# Side-chain preferences of an antibody Fv at the surface of an EexN family lipoprotein

The surface that the binder covers on its target, a bacterial EexN family lipoprotein, is largely helical, with a few loop residues, and mixes hydrophobic side chains with charged and polar ones. The binder is an antibody Fv, examined here as a ranked series of variants. All structures and outcomes are computed, so statements about binding express the predicted quality of an interface and rest on no experiment.

Target sequence: MKKIATIASALIICLSMTGCDDKTSVEWYVKHHEDMFSKYTECLLADSWHEVSCQNVRSAMNLEMEKPDVQDGLAAAREKLIERNRNLMGHK

Starting design: VH: QVQLVQSGAEVKKPGASVKVSCKASGYTFNKYYINWVRQAPGQGLEWMGDIFPSRRHTQYDKKFQGRVTMTRDTSISTAYMELSRLRSDDTAVYYCARTDPVESPGFDMDVWGQGTTVTVSS VL: DIQMTQSPSFLSASVGDRVTITCRASQGIVGFLAWYQQKPEKAPKRLIYAGSSLQSGVPSRFSGSGSGTEFTLTISSLQPEDFATYYCQQSLFLPFTFGQGTKLEIK

Predicted complex (target, then binder):
Amino acid sequence: MKKIATIASALIICLSMTGCDDKTSVEWYVKHHEDMFSKYTECLLADSWHEVSCQNVRSAMNLEMEKPDVQDGLAAAREKLIERNRNLMGHK
Amino acid sequence: QVQLVQSGAEVKKPGASVKVSCKASGYTFNKYYINWVRQAPGQGLEWMGDIFPSRRHTQYDKKFQGRVTMTRDTSISTAYMELSRLRSDDTAVYYCARTDPVESPGFDMDVWGQGTTVTVSS
Amino acid sequence: DIQMTQSPSFLSASVGDRVTITCRASQGIVGFLAWYQQKPEKAPKRLIYAGSSLQSGVPSRFSGSGSGTEFTLTISSLQPEDFATYYCQQSLFLPFTFGQGTKLEIK
């Protein structure tokens, strides 16, 4: 009974908490494009591609790149990088 | 097979304009930046600018600002570069080249067109 | 503009030699550095991107290293087909500038 109750308790906790979903997985980002763009932009600006969450969001971006909103989100992220870099050269 | 095929050689007089085309095939045109790079005879490579086709968003080297226009026609997967008020020192080979913006953190270019020779002479 | 300075500008070497070309940026460019090979009357071909990532289909004798301001392209065992001009390129700061080139000749 304790082993069954422990397994049931873990299942109930995960089912009742949307936060148990790995919000850094490829599957998450493919389904949640606004989160995908936000994280991709963060990774791009930080140059943090060694992090698993950044590798995952880049994979999700690549899988979804045929979609117009993803093309727009990618372009917006790279515009932010260019502006940040311009500011580093001219306004530090 | 991923390919960029450019329009043929051009001979122009000073003060004229030239428009070079770059037709993409074998990939999704809107997914990749198109850069334009030129090379004067016996000289190195000079980046001129780029366009992101899905947004018609451009950025130019300030050296060419006001003389260069980069456009595209997504229905035929073709990018264009137009350079106006040509001078003899605009004589060069002009290349189009794509950037994979998802896999590359920068604007490095994985596939290049064959080049278009533009000669500006009086 | 970011100045990209290659050394040497000219290099003569024998088949089988280890060849090293360096590229120095006038400011830190993190790892936004690519290497290109250009043969006479041909378009450039990307060898290395992001400082050290090898382009698919490029022989493993080519490698890139470095970060910040100093980058190195290495050919571990020079082959006859490696006779070309090599360029580095930074793409962090507009305009995206190339080095002046290194012409590699076979002795």

Numbering runs sequentially along each chain and follows no antibody convention. Binder residues are marked heavy or light, and all others belong to the target. Each step is compared with the template, the best design up to that point, which changes only when a variant outranks it.

## 1. Light Q27V

Light Gln27 lies in CDR-L1 and has no assignable contacts, because the starting design cannot be placed reliably on the target. The prediction for Q27V: no change in binding. The valine variant is equally hard to place, leaving no structural basis for an explanation, and the template stays.

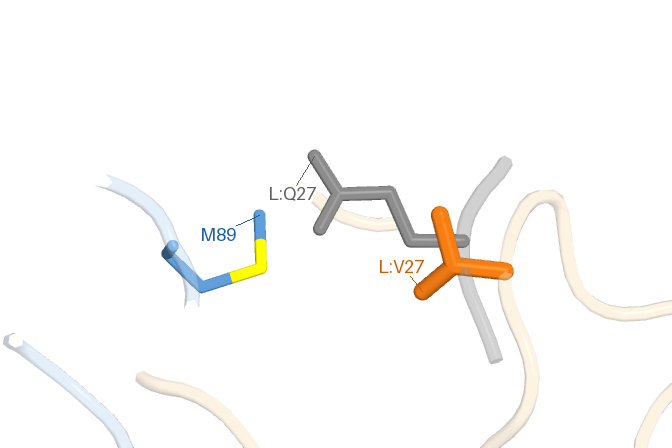
Light Q27V with target Met89, the old side chain in gray, the new one in orange and the target in blue. Throughout, dashed lines are the polar contacts of just the one model drawn; the text goes by what most predictions agree on, which may be fewer bonds.

## 2. Heavy E103L

Heavy Glu103, in CDR-H3, likewise has no known partners. When E103L is introduced into the template, predicted binding holds steady. Exchanging a negative charge for a hydrophobic side chain leaves the docking unresolved, and glutamate is retained.

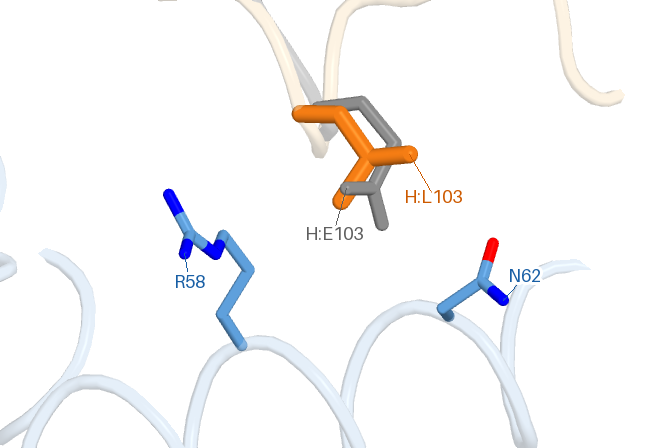
Heavy E103L with target Arg58 and Asn62.

## 3. Heavy Q59F

Heavy Gln59 belongs to CDR-H2, and its contacts are also undefined. Here Q59F lowers predicted binding and is set aside. The position may prefer a polar amide to an aromatic ring, although neither model is dependable enough to show why.

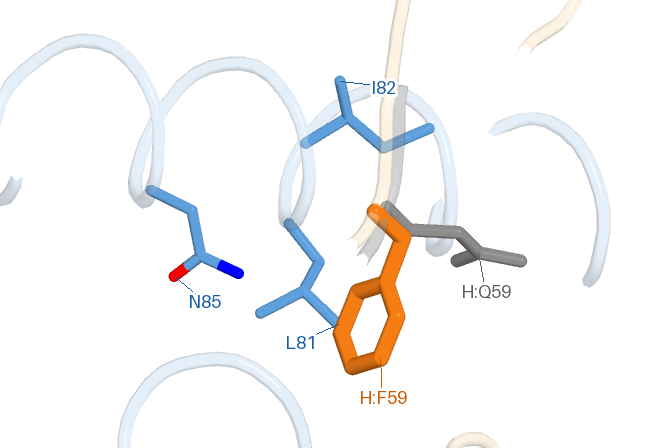
Heavy Q59F with target Leu81, Ile82 and Asn85, the old binder laid onto the new pose.

## 4. Light F96Y

Light Phe96, in CDR-L3, has no established partners, and tyrosine adds only a hydroxyl to its ring. F96Y yields a better predicted binder, which becomes the template. The Fv now adopts a credible pose, in which light Tyr96 just grazes target Ile82. So faint a contact does not explain the gain, though the hydroxyl may suit polar surroundings.

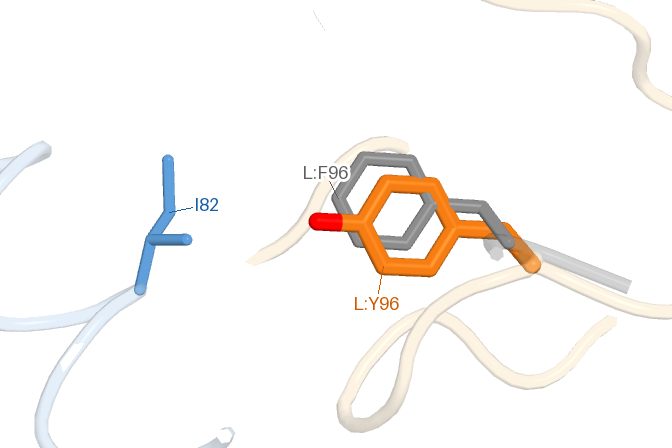
Light F96Y with target Ile82.

## 5. Heavy R55D and H57Y

In CDR-H2, heavy Arg55 hydrogen-bonds to the backbone of target Asp72 and lies against Asp72 and Ala75, while heavy His57 rests on Glu79. When R55D and H57Y are introduced together, predicted binding declines, and neither is kept. The variant's placement is uncertain. An aspartate facing Asp72 would plausibly be repelled, but the two effects cannot be separated.

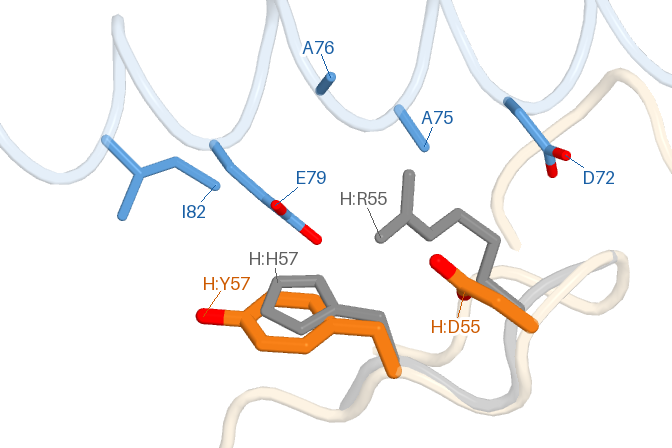
Heavy R55D and H57Y with target Asp72, Ala75, Ala76, Glu79 and Ile82, the variant laid onto the earlier design's pose.

## 6. Heavy V102Q

Heavy Val102, in CDR-H3, nestles among target Arg58, Asn62, Met65 and Leu74. Here V102Q lowers predicted binding sharply, so valine stays. No trustworthy pose remains. A longer, polar side chain probably fits poorly into a site lined partly by methionine and leucine.

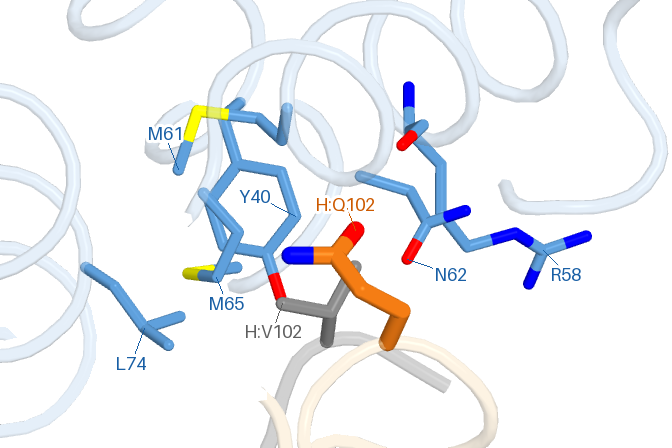
Heavy V102Q with target Tyr40, Arg58, Met61, Asn62, Met65 and Leu74.

## 7. Light F93R

Light Phe93, in CDR-L3, lies across target Asn85, Leu88 and Met89. The prediction for F93R: a far worse binder, which is discarded. The model no longer settles on an arrangement, presumably because a flexible, charged side chain cannot replace an aromatic ring on this mostly hydrophobic stretch of helix.

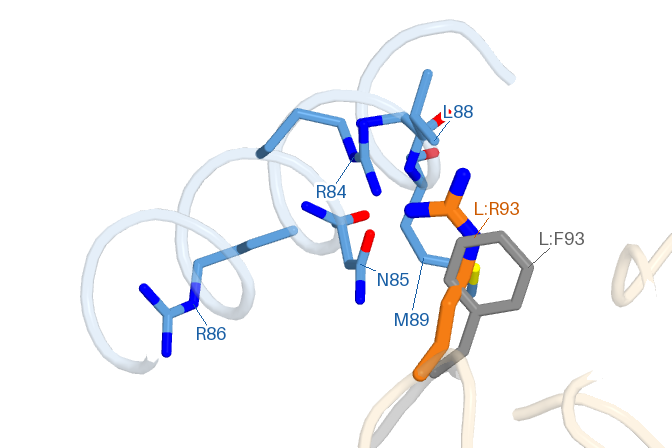
Light F93R with target Arg84, Asn85, Arg86, Leu88 and Met89, the variant laid onto the earlier design's pose.

## 8. Heavy P101D

Heavy Pro101, in CDR-H3, contacts target Leu74 and Arg78, and its backbone hydrogen-bonds to Tyr40 and Arg78. When P101D is introduced, predicted binding falls steeply, and the template is unchanged. The docking becomes unreliable despite the opposite charge on nearby Arg78. Proline may hold the backbone in position for its hydrogen bonds while offering Leu74 a nonpolar surface.

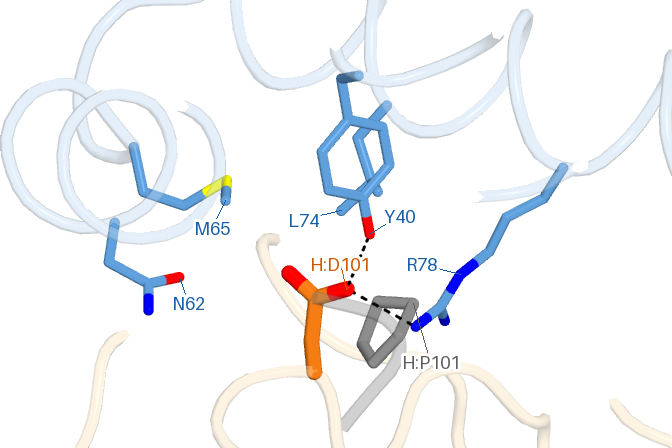
Heavy P101D with target Tyr40, Asn62, Met65, Leu74 and Arg78.

## 9. Heavy P105Y

Further along CDR-H3, heavy Pro105 only brushes target Leu44, Asp47, Trp49, Arg78 and Leu81. Here P105Y lowers predicted binding and is not adopted. The tyrosine's contacts cannot be assigned, but its ring may be too bulky for the space or may reshape the loop.

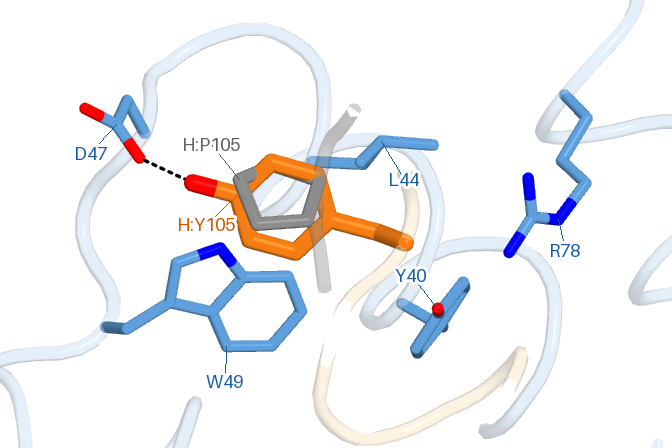
Heavy P105Y with target Tyr40, Leu44, Asp47, Trp49 and Arg78.

## 10. Heavy R55D and P105F

This step replaces both heavy Arg55, which meets target Asp72 and Ala75, and heavy Pro105, with its glancing contacts around Trp49. R55D with P105F gives a much worse predicted binder, and the template stands. The pose is again indeterminate. Charge repulsion and aromatic crowding would be consistent with steps 5 and 9, though the share of each is unknown.

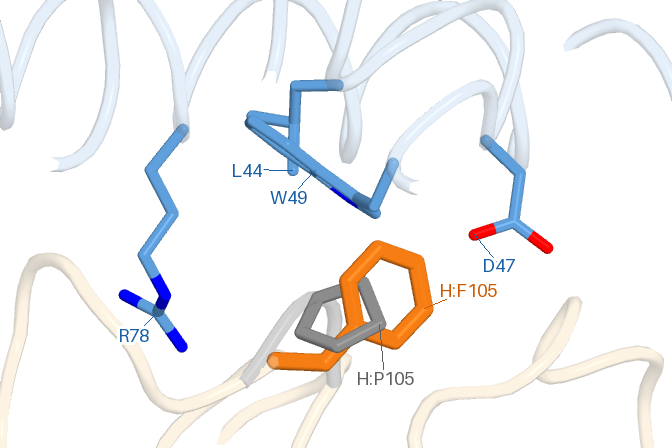
Heavy P105F with target Leu44, Asp47, Trp49 and Arg78.

## 11. Light L92Q

Light Leu92, in CDR-L3, rests against target Asn85 and hydrogen-bonds to it through the backbone. When L92Q is introduced, predicted binding improves greatly, and the variant becomes the template.

Light Gln92 preserves both contacts and adds a side-chain hydrogen bond to Asn85. Pairing one amide with another is the likely benefit, since leucine's side chain can neither donate nor accept such a bond. Elsewhere, heavy Lys31 gains a salt bridge with Glu66 and light Phe32 settles against Leu81, while light Phe93 leaves Leu88.

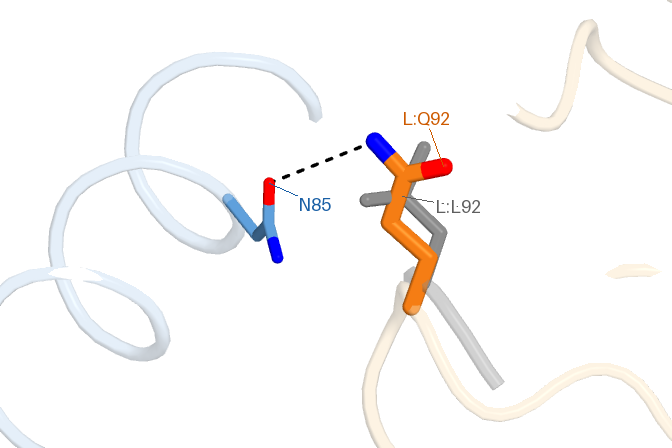
Light L92Q with target Asn85.

## 12. Heavy P105S and G106H

Heavy Pro105 now skims target Leu44, Arg78 and Leu81, and the backbone of heavy Gly106 hydrogen-bonds to Arg78. Here P105S and G106H together raise predicted binding, and both enter the template.

Heavy Ser105 hydrogen-bonds to Tyr40 and Arg58 and touches Trp49, while heavy His106 lies against Asp47 and hydrogen-bonds to it. In CDR-H2, heavy Asp50 gains a salt bridge with Arg78, heavy Phe52 reaches Leu74, and heavy Gln59 hydrogen-bonds to Glu79. The heavy Lys31 salt bridge and the contacts of heavy Pro101 with Arg78 are lost. The new polar network probably outweighs these losses, but the credit belongs to the pair.

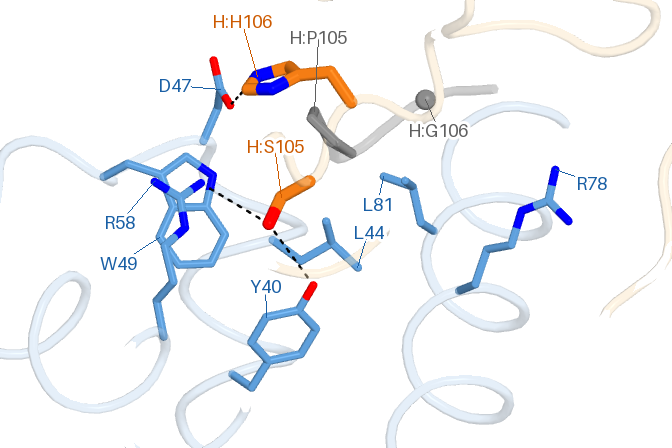
Heavy P105S and G106H with target Tyr40, Leu44, Asp47, Trp49, Arg58, Arg78 and Leu81.

## 13. Light F32I

Light Phe32, in CDR-L1, leans on target Leu81. The prediction for F32I: a far worse binder, so phenylalanine remains. Light Ile32 makes no persistent contact and, among other shifts, heavy Ser105 loses its bond to Tyr40. Hydrophobicity alone seems insufficient, perhaps because the branched side chain lacks the reach of the ring.

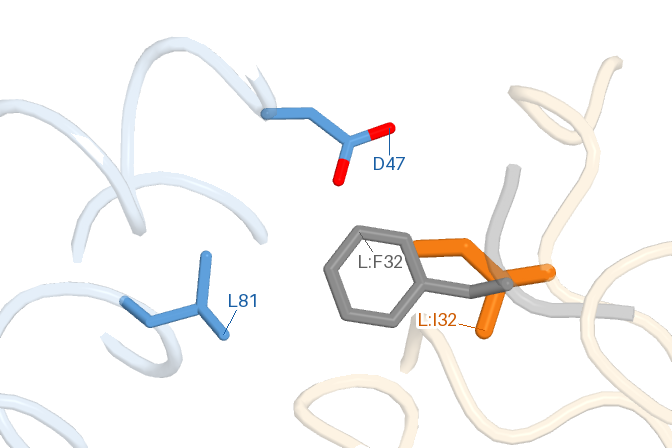
Light F32I with target Asp47 and Leu81.

## 14. Heavy D50T and S54P

In CDR-H2, heavy Asp50 forms a salt bridge with target Arg78, and heavy Ser54 touches and hydrogen-bonds to Gln71. When D50T and S54P are introduced, predicted binding holds roughly steady, and the template is retained.

Heavy Thr50 has no stable partner, and heavy Pro54 touches Gln71 without a hydrogen bond. Other contacts rearrange, and new backbone bonds from heavy Pro101 to Arg78 and from heavy Val102 to Tyr40 may offset the losses.

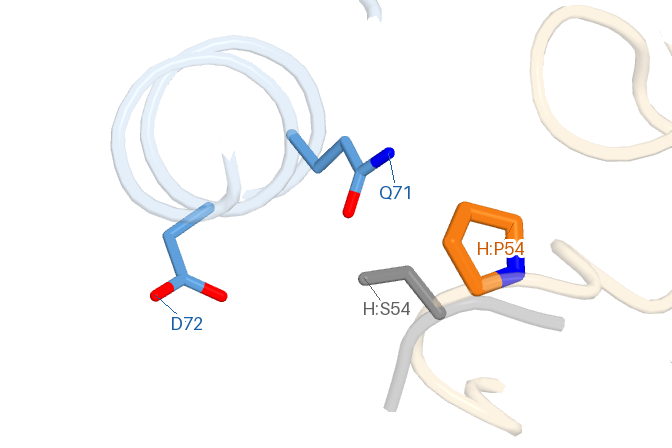
Heavy S54P with target Gln71 and Asp72.

## 15. Heavy K31D

Heavy Lys31, in CDR-H1, lies along target Met65 and Glu66. Here K31D lowers predicted binding severely and is rejected. The Fv docks differently, with heavy Asp31 hydrogen-bonded to Asn85. Reversing the charge beside Glu66 probably disfavors the original arrangement.

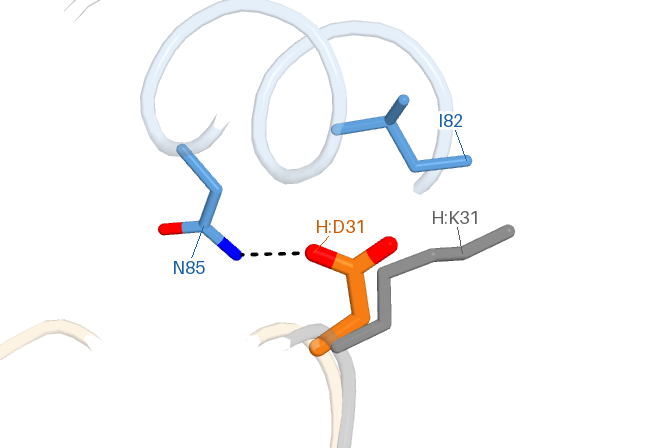
Heavy K31D with target Ile82 and Asn85, the old binder laid onto the new pose.

## 16. Heavy F107L

Heavy Phe107, in CDR-H3, presses against target Arg78 and Leu81. F107L produces a much poorer predicted binder and is not carried forward. Heavy Leu107 touches the same residues, so its partners alone do not explain the drop. The ring may stack better against arginine or brace the adjacent loop, where heavy Phe52 now loses Leu74 and heavy Gln59 loses Glu79 and Ile82.

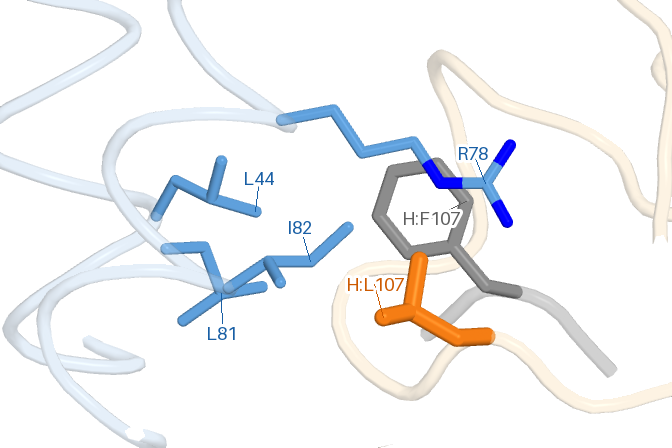
Heavy F107L with target Leu44, Arg78, Leu81 and Ile82.

## 17. Heavy H106N

Heavy His106, in CDR-H3, contacts and hydrogen-bonds to target Asp47. When H106N is introduced, predicted binding declines, so histidine is kept. Heavy Asn106 finds no lasting contact, and little else changes beyond heavy Val102 reaching Leu74. Asparagine may be too short to engage Asp47, which suggests that the histidine contributes in its own right.

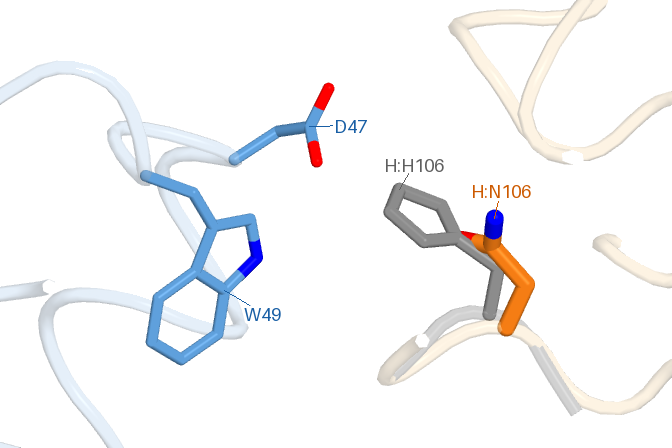
Heavy H106N with target Asp47 and Trp49.

## 18. Light Y96L

In the current template, light Tyr96 of CDR-L3 hydrogen-bonds to target Arg78. Here Y96L lowers predicted binding, and tyrosine stays. Light Leu96 has no consistent contact, heavy Asp50 loses its salt bridge, and heavy Gln59 parts from Glu79 and Ile82, although CDR-H3 gains backbone bonds. Since tyrosine outranks both phenylalanine and leucine, its hydroxyl is the likely advantage.

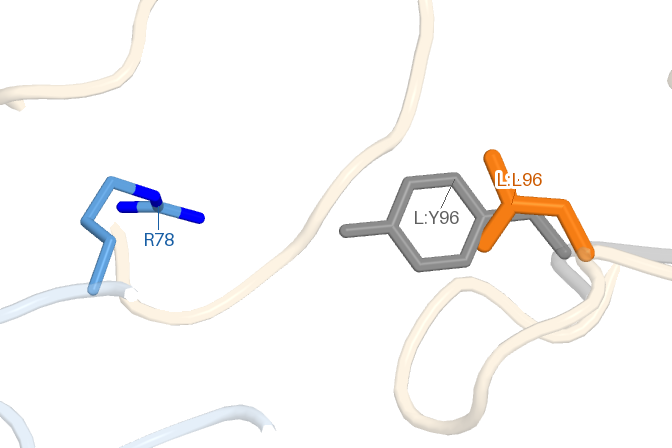
Light Y96L with target Arg78.

## The best design and what the target favors

The best design is the template formed in step 12, carrying light F96Y and L92Q with heavy P105S and G106H. Its interface is modelled with confidence, and its predicted binding is far better than that of the start.

Final design: VH: QVQLVQSGAEVKKPGASVKVSCKASGYTFNKYYINWVRQAPGQGLEWMGDIFPSRRHTQYDKKFQGRVTMTRDTSISTAYMELSRLRSDDTAVYYCARTDPVESSHFDMDVWGQGTTVTVSS VL: DIQMTQSPSFLSASVGDRVTITCRASQGIVGFLAWYQQKPEKAPKRLIYAGSSLQSGVPSRFSGSGSGTEFTLTISSLQPEDFATYYCQQSQFLPYTFGQGTKLEIK

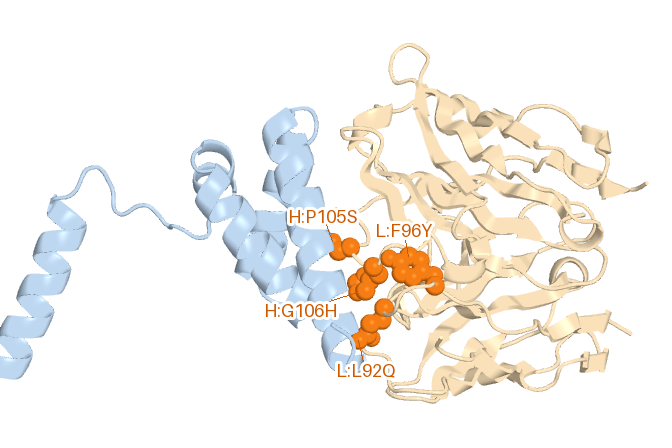
The whole final complex, with the target in pale blue, the binder in pale orange and the side chains that differ from the start as orange spheres.

The predictions favor a CDR-H3 that combines close nonpolar fit with well-placed hydrogen bonds. This means proline at heavy 101, a compact valine at heavy 102 against target Met61 and Met65, and an aromatic ring at heavy 107 against Arg78 and Leu81. Between them, serine at heavy 105 paired with histidine at heavy 106 engages Tyr40, Arg58 and Asp47.

Along the target helix from Arg78 to Met89, the models favor phenylalanine at light 32 and 93 to cover Leu81 and Met89, glutamine at light 92 to pair with Asn85, and tyrosine at light 96 to reach Arg78. Basic side chains at heavy 31 and, less certainly, heavy 55 suit the acidic Glu66 and Asp72. Heavy 50 and 54 appear more tolerant, at least when replaced together.

The predictions argue against aspartate facing those acidic residues or replacing heavy Pro101, polar or charged side chains at heavy 102 and light 93, bulky rings at heavy 105, and aliphatic substitutes for the aromatic residues at light 32, light 96 and heavy 107.